The starting design is an 80-residue minibinder that rests three helices and an extended loop against a peroxiredoxin from Micrococcales. All structures and effects described here are model predictions, untested by experiment.

Target sequence: MTAPDVGDLAPDFTLTAHDGSRWSLSAQTGPVIVYFYPAAFTPGCTTEACEFRDSFGPLRAAGWTVVGVSPDAPERNAEFVADQHLDFALLSDEDHAVHEAYATWGERVRNGETTVGPIRSTFAIDADGRIVLAWRAVDPVGQVARLVEALAA

Starting design: QPYTAADIALLELYRDWMENDPDGDPPPEDPRVRELYRLMERMSPEGRALFRRLRQGLGNPEEDPRVRREVERVIREARQ

In silico complex, binder last:
Amino acid sequence: MTAPDVGDLAPDFTLTAHDGSRWSLSAQTGPVIVYFYPAAFTPGCTTEACEFRDSFGPLRAAGWTVVGVSPDAPERNAEFVADQHLDFALLSDEDHAVHEAYATWGERVRNGETTVGPIRSTFAIDADGRIVLAWRAVDPVGQVARLVEALAA
Amino acid sequence: QPYTAADIALLELYRDWMENDPDGDPPPEDPRVRELYRLMERMSPEGRALFRRLRQGLGNPEEDPRVRREVERVIREARQ
Repeated sequence: MTAPDVGDLAPDFTLTAHDGSRWSLSAQTGPVIVYFYPAAFTPGCTTEACEFRDSFGPLRAAGWTVVGVSPDAPERNAEFVADQHLDFALLSDEDHAVHEAYATWGERVRNGETTVGPIRSTFAIDADGRIVLAWRAVDPVGQVARLVEALAA
Repeated sequence: QPYTAADIALLELYRDWMENDPDGDPPPEDPRVRELYRLMERMSPEGRALFRRLRQGLGNPEEDPRVRREVERVIREARQ
């Protein structure tokens, strides 16, 4: 199966959000940023969530919303939302089926060691459900500023 | 100072993580993730507050260095 990329219809999904509600991509009427993060509370994931909280304003003004997706249970994500005062949903992909549909679950080599798990990734999906940006193995630091630059064109 | 041994262990774990592998993509079963969650369950209210400040400082160029210095001071005093 070919990894979803710019121009493709984004794979639809429904996941449980941090507040227990069900969130579906196909229910969204505007453009959405979907980002995949490995594990709540870790340093990289905390930096990333804080940047979305603090620097997403220009994209929000342009009509974008954002959700995060991770293998964490809804309860862990709820703690993370409360801890960082996040103003967007965190979604739980505990069986990693959505990660697999987006090709964001796989082998990574770091310091000579191979692991299997989530690959930090970010997708921008327009109002028609098409992927207009697909970043895999993304650096969490400075990411939202780069998103603003890429999508403001 | 008011910090328990679990508080200090968590702060040391997180400080080392932030210094050596801050952008890592740990799998859910990574030993550091499991230990982080285990220590979080045992933290005192004071430890939780400092840990929250440390995390909230991430990505903030003015706050991050200040909070990191505070965490280093807390760890150092606990080792005396």

On the binder's first helix, Tyr14, Trp17 and Met18 cover the target's Phe41 to Pro43 stretch, with Tyr14 hydrogen bonding to the Phe41 backbone. In the loop that follows, Asp25 forms salt bridges with target Arg108 and Arg120. The second helix places Tyr37 against target Ala40, Asp72 and Arg76, and the third pairs Arg55 with target Asp83.

## Design 1: P28N

The loop swap P28N is predicted to boost binding. The proline lay against target Pro71, Trp105 and Pro118; the asparagine keeps the Trp105 contact and adds a main-chain hydrogen bond with target Val116. Unlike proline, asparagine has a backbone NH to donate, which may explain the gain. This becomes the working design.

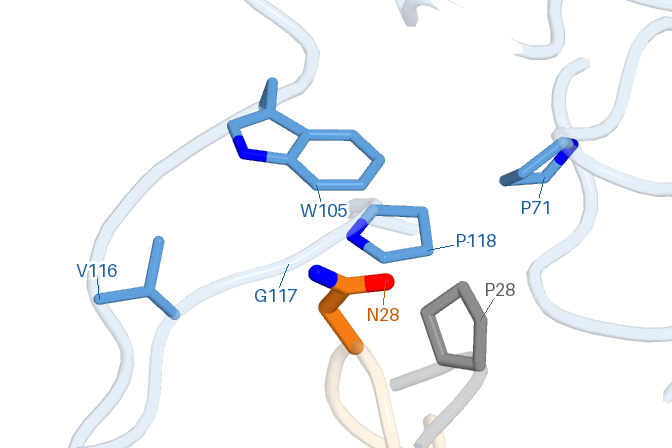
P28N, with the old side chain gray, the new one orange, and target residues including Pro71, Trp105 and Val116 blue. In every panel, a dashed line is a polar contact in that particular model; the text goes by what most predictions agree on, which may be fewer bonds.

## Design 2: Y14D and D25N

With Y14D in the first helix and D25N in the loop, predicted affinity is far lower. The binder cannot be placed reliably, so its new contacts are unknown. The pair removes both the ring covering target Phe41 to Pro43 and the charge facing target Arg108 and Arg120, and either loss could be responsible.

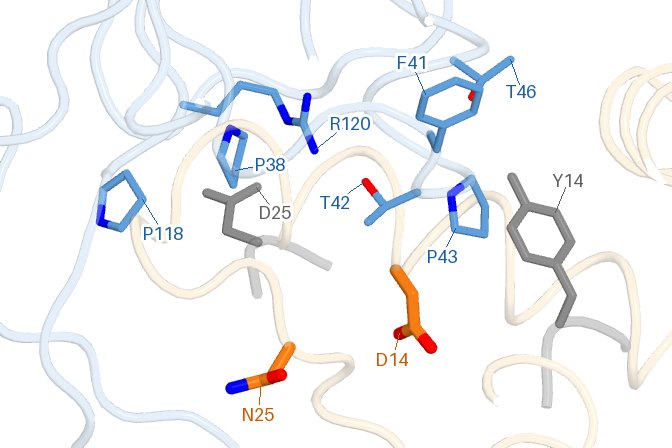
Y14D and D25N laid onto the earlier design's pose, with target Pro38, Phe41, Pro43 and Arg120.

## Design 3: D25E

Lengthening the loop's acid through D25E is predicted to diminish binding. Glu25 still pairs with target Arg120 but loses the salt bridge to Arg108, and binder Asn28 lets go of target Trp105 and Val116. The extra methylene seems to unsettle the loop in this version of the binder.

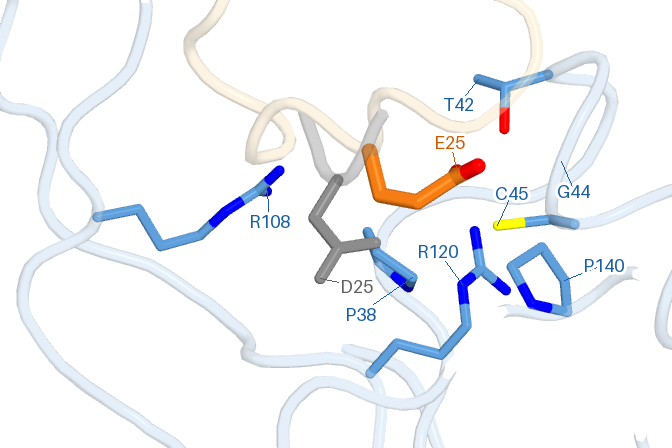
D25E among target Pro38, Gly44, Arg108 and Arg120.

## Design 4: Y14K and M40A

The design carrying Y14K and M40A is predicted to bind much worse. Both original residues, from the first and second helices, lean on target Phe41. No dependable binding geometry emerges for the variant, but a charged lysine and a small alanine are plausibly poor cover for that aromatic ring.

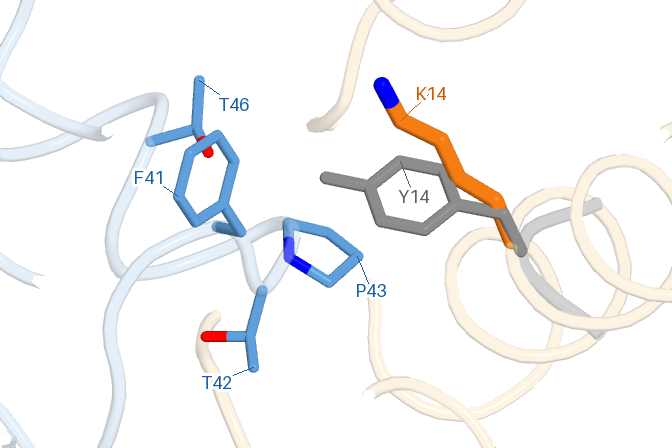
Y14K superimposed on the earlier design's pose, beside target Phe41, Thr42, Pro43 and Thr46.

## Design 5: P26L and R55T

Together, P26L and R55T are predicted to be tolerated, with no clear gain. In the loop, Leu26 only grazes target Pro38, where proline sat snugly. In the third helix, Thr55 trades arginine's contacts with target Phe41 and Asp83 for a hydrogen bond to Gln84, while binder Phe51 and Arg48 take over the vacated partners. Gains and losses may cancel, and the working design stays as it is.

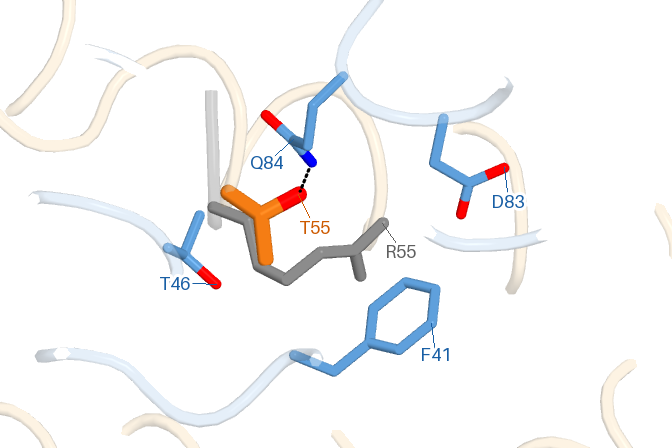
R55T near target Phe41, Asp83 and Gln84.

## Design 6: Y14F and L36V

Combining Y14F with L36V is predicted to be severely damaging. Without a hydroxyl, Phe14 still touches target Thr42 and Pro43 but loses the hydrogen bond and packing with Phe41. The shorter Val36, on the second helix, no longer reaches that target residue either. Both losses point to the importance of target Phe41, though their shares cannot be separated.

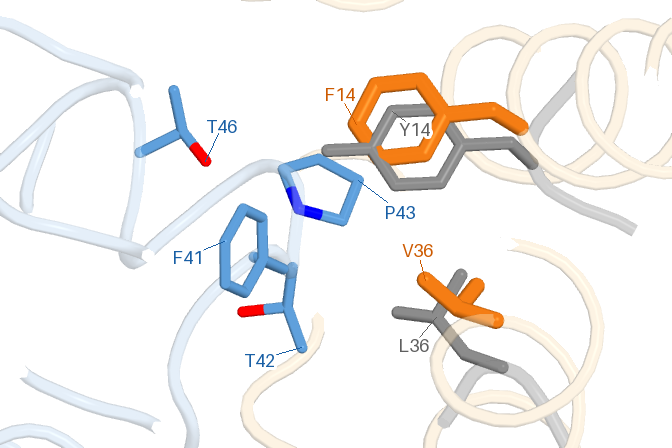
Y14F and L36V with target Phe41, Thr42 and Pro43.

## Design 7: D23M

D23M, in the loop, is inferior by the score. Methionine removes a like-charge approach to target Asp139 and touches Val141 as well as Pro140. However, binder Asp25, Pro26 and Asn28 each lose a contact, suggesting that disturbance along the loop outweighs the local relief.

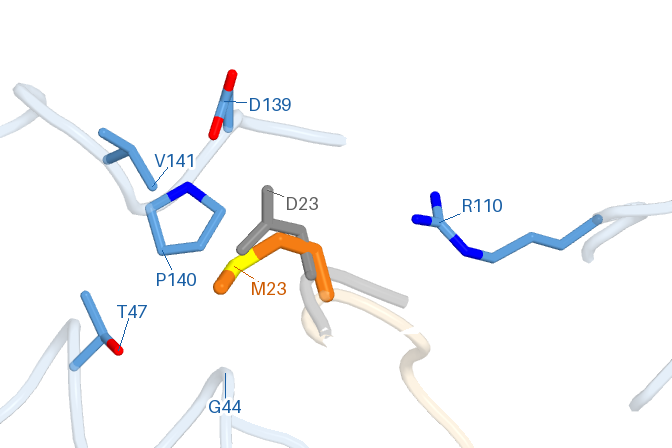
D23M beside target Asp139, Pro140 and Val141.

## Design 8: D23N and R55T

Pairing D23N with R55T is predicted to be advantageous. Asn23 stays on target Pro140 and sheds the charge near Asp139 while, unlike methionine, keeping aspartate's shape. Thr55 again hydrogen bonds to target Gln84, and binder Phe51 settles against target Phe41. Either swap may contribute, and both enter the working design.

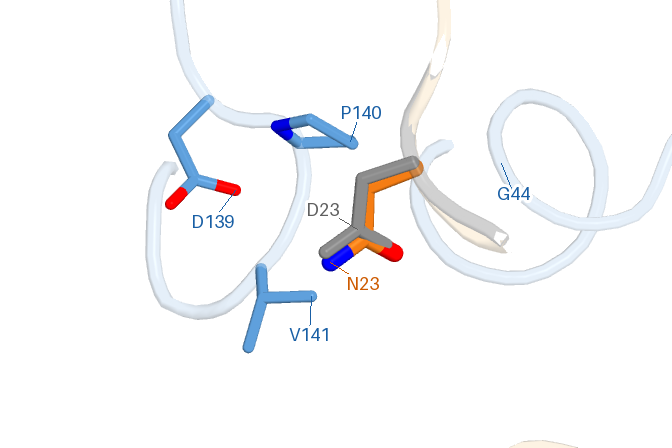
D23N next to target Gly44, Asp139 and Pro140.

## Design 9: L58M and D64Y

Predicted affinity is lower with L58M and D64Y. Met58, in the third helix, meets target Pro43 and Thr46 as leucine did, and position 64, in the fourth, has no lasting target contact before or after. Backbone hydrogen bonds from binder Gly24 and Asn28 disappear, but contacts at the swapped sites do not explain the decline.

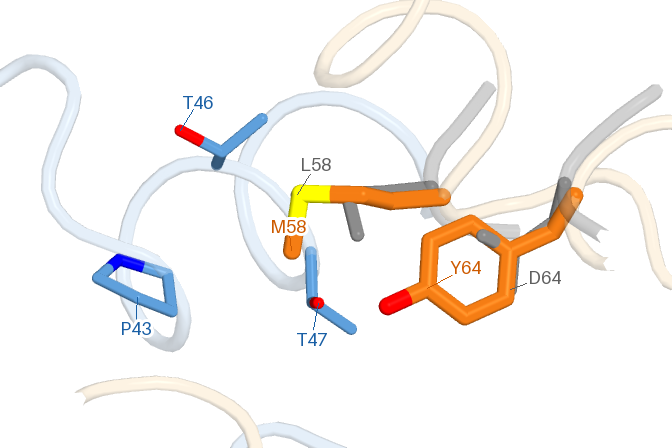
L58M and D64Y, with target Pro43, Thr46 and Thr47.

## Design 10: R32F and R52L

R32F and R52L together are predicted to diminish binding sharply. On the third helix, Leu52 still touches target Asp83 but cannot keep arginine's salt bridge. On the second, Phe32 merely brushes target Arg110, replacing an arginine with no regular partner. Setting a nonpolar group against an acid is a likely cost, although neither swap is tested alone.

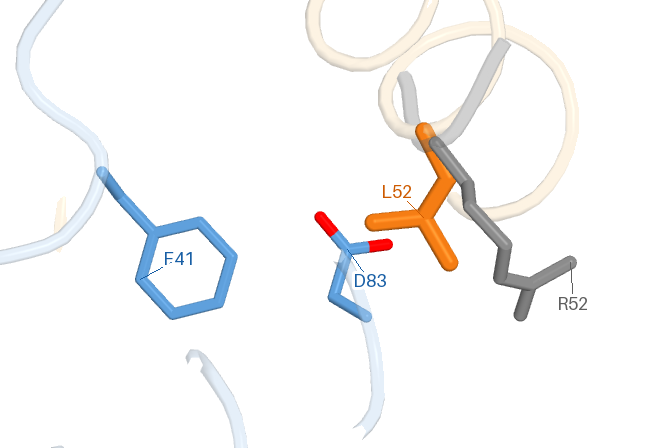
R52L with target Phe41 and Asp83.

## Design 11: Y37W and F51Y

The aromatic swaps Y37W and F51Y give a design that is far inferior by the score. Trp37 keeps the hydrogen bond to target Ala40 but loses the one to Asp72. The binder shifts, and its Tyr51 bonds to the target Phe41 backbone while its Tyr14 loses hold of Phe41 and Thr42. The larger side chains may be displacing a well-fitted arrangement.

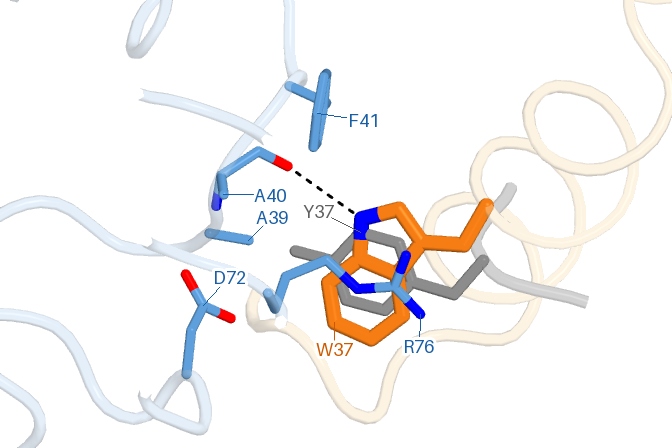
Y37W among target Ala40, Phe41, Asp72 and Arg76.

## Design 12: D25E

On a working design that now includes Asn23 and Thr55, D25E leaves predicted affinity about level. Glu25 keeps the salt bridge to target Arg108 and the hydrogen bond to the Arg120 backbone, but not the Arg120 salt bridge. Binder Asn28 holds its contacts this time, perhaps explaining the difference from design 3. The swap is not adopted.

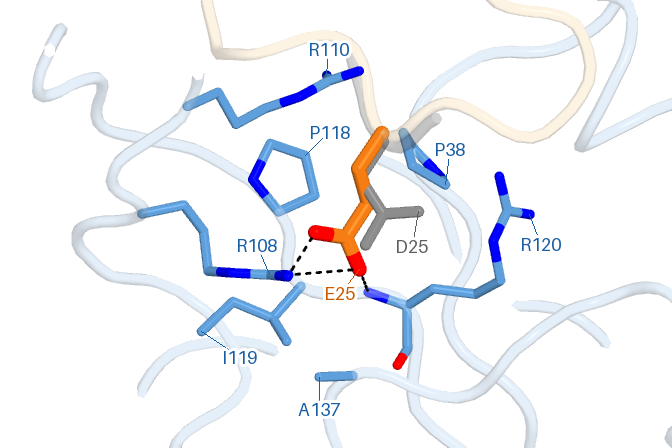
D25E with target Pro38, Arg108, Ile119 and Arg120.

## Design 13: E41D and D64Y

With E41D and D64Y, the design is predicted to bind better. The shorter Asp41, on the second helix, preserves the salt bridge to target Arg76, and binder Arg48 gains one with target Glu79. Tyr64 still makes no stable contact with the target. Improved charge pairing is a reasonable reading, but the credit belongs to the pair, and both swaps are carried forward.

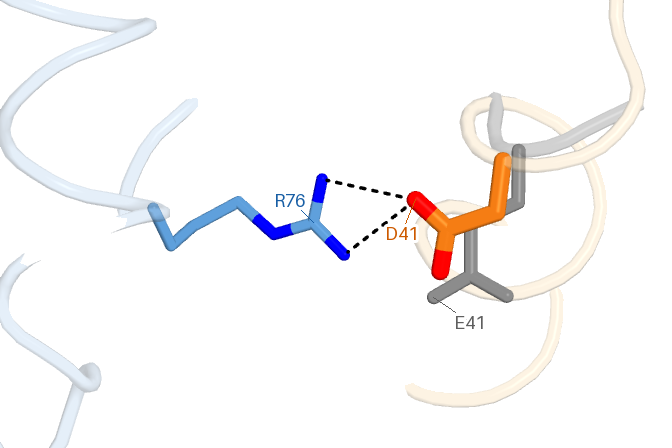
E41D beside target Arg76.

## Design 14: P26L and L58M

P26L combined with L58M is predicted to be damaging. Met58 retains leucine's contacts with target Pro43 and Thr46, whereas Leu26 loosens the contact with target Pro38. Binder Gly24 and Asp25 lose hydrogen bonds to target Arg120, which hints that the trouble lies in the loop.

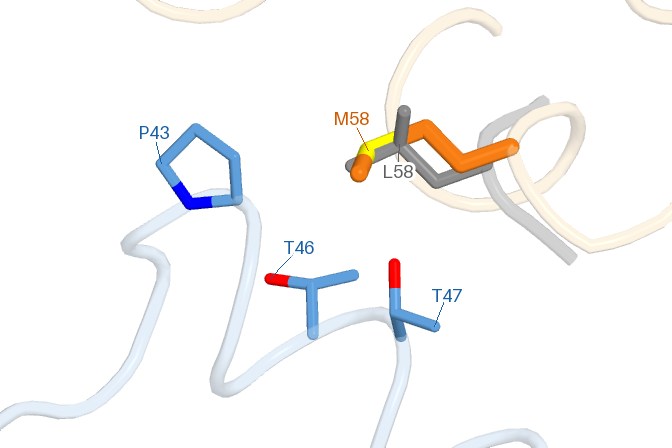
L58M near target Pro43, Thr46 and Thr47.

## Design 15: Y37F and D41S

Two second-helix swaps, Y37F and D41S, make predicted affinity much lower. Phe37 remains against the target but cannot hydrogen bond to its Ala40 or Asp72, and Ser41 gives up the salt bridge with target Arg76. This patch appears to need polar partners as well as packing.

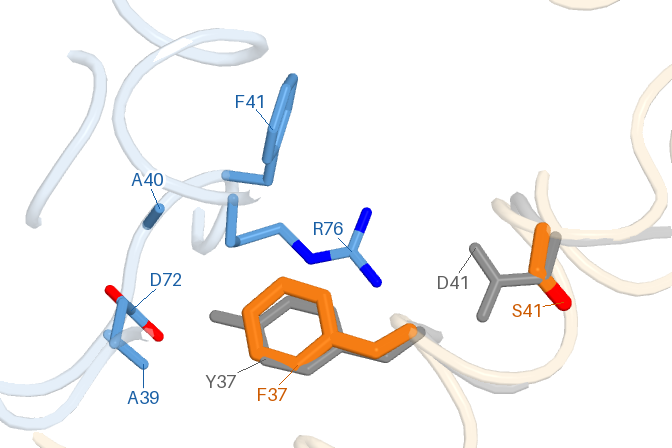
Y37F and D41S with target Ala40, Asp72 and Arg76.

## Design 16: P26L

On its own, P26L is predicted to diminish binding. Leucine again only skims target Pro38, and binder Asp25, Pro27 and Asn28 each lose a contact. Proline's rigid ring probably helps shape the loop. In design 5, R55T may have masked this cost.

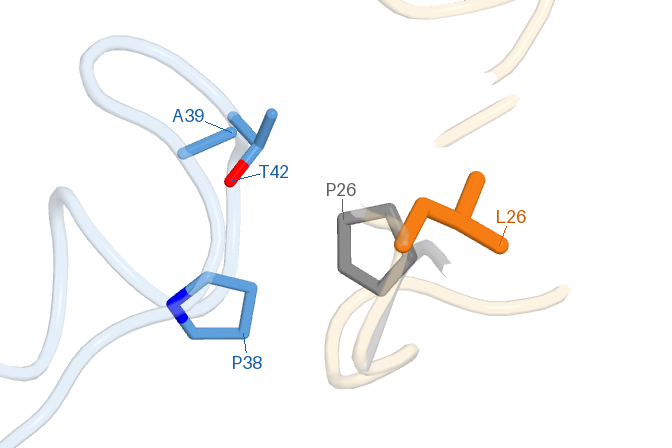
P26L beside target Pro38, Ala39 and Thr42.

## Design 17: G57Q

G57Q, in the third helix, is predicted to leave binding essentially unchanged. Neither glycine nor glutamine engages the target consistently, which fits the lack of effect. The working design keeps glycine.

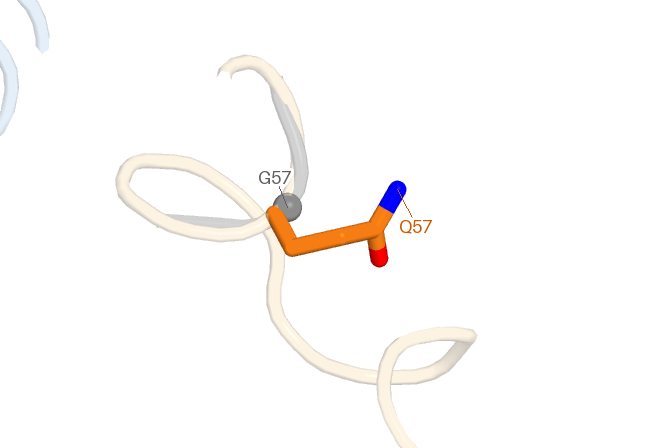
G57Q, with no target residue near enough to be drawn.

## Design 18: N28Q

N28Q is predicted to be tolerated, without benefit. Glutamine reproduces both the contact with target Trp105 and the main-chain bond with Val116, supporting the idea that the backbone matters more here than side-chain length. Asparagine stays.

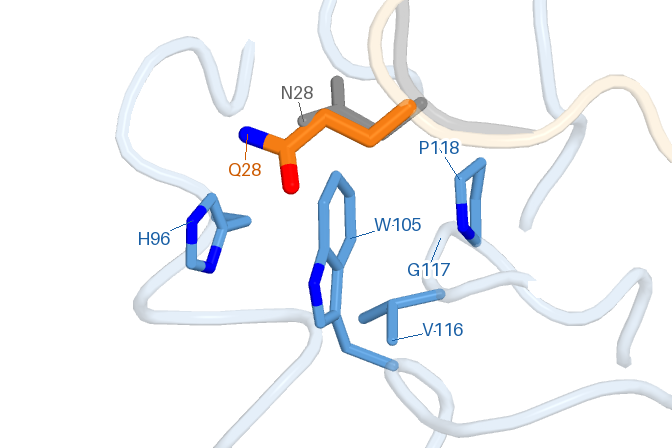
N28Q near target Trp105, Val116 and Pro118.

## The resulting design and the target's preferences

The best overall is design 13, which carries D23N, P28N, E41D, R55T and D64Y. It is far superior to the starting design by the score, and its interface is predicted with confidence.

Final design: QPYTAADIALLELYRDWMENDPNGDPPNEDPRVRELYRLMDRMSPEGRALFRRLTQGLGNPEEYPRVRREVERVIREARQ

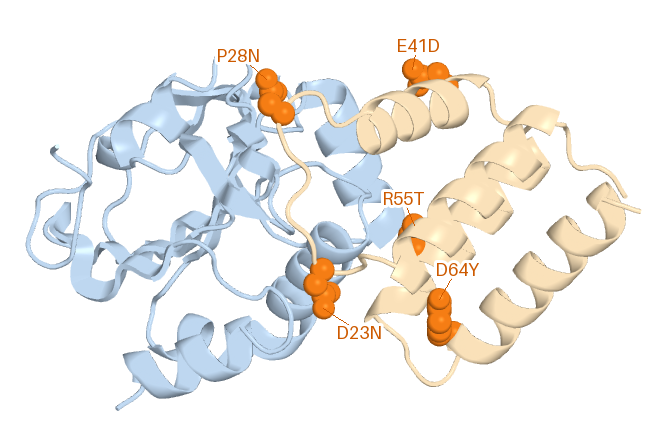
The whole final complex, with the target pale blue, the binder pale orange and side chains that differ from the start as orange spheres.

The predictions favor a binder that surrounds target Phe41 to Pro43 with nonpolar side chains, here Trp17, Met18, Leu36, Met40, Phe51 and Leu58. They also favor tyrosines at binder positions 14 and 37, whose rings pack while their hydroxyls reach the target's Phe41 and Ala40 backbone and its Asp72. Every design replacing either tyrosine fares far worse, though each also carries a second swap.

Along the binder loop, the preferred pattern is a small neutral amide at 23, an acid at 25 facing target Arg108 and Arg120, and proline at 26. Position 28 does best with a free backbone NH near target Val116, as asparagine and glutamine both provide. On the helices, the favored design offers an acid at 41 to target Arg76, arginines at 48 and 52 to the target's Glu79 and Asp83 patch, and threonine at 55 to target Gln84.

The predictions argue against thinning the cover on target Phe41, enlarging the aromatic residues beside it, stripping the polar partners from target Asp72, Arg76 and Asp83, and placing long nonpolar side chains at binder positions 23 or 26.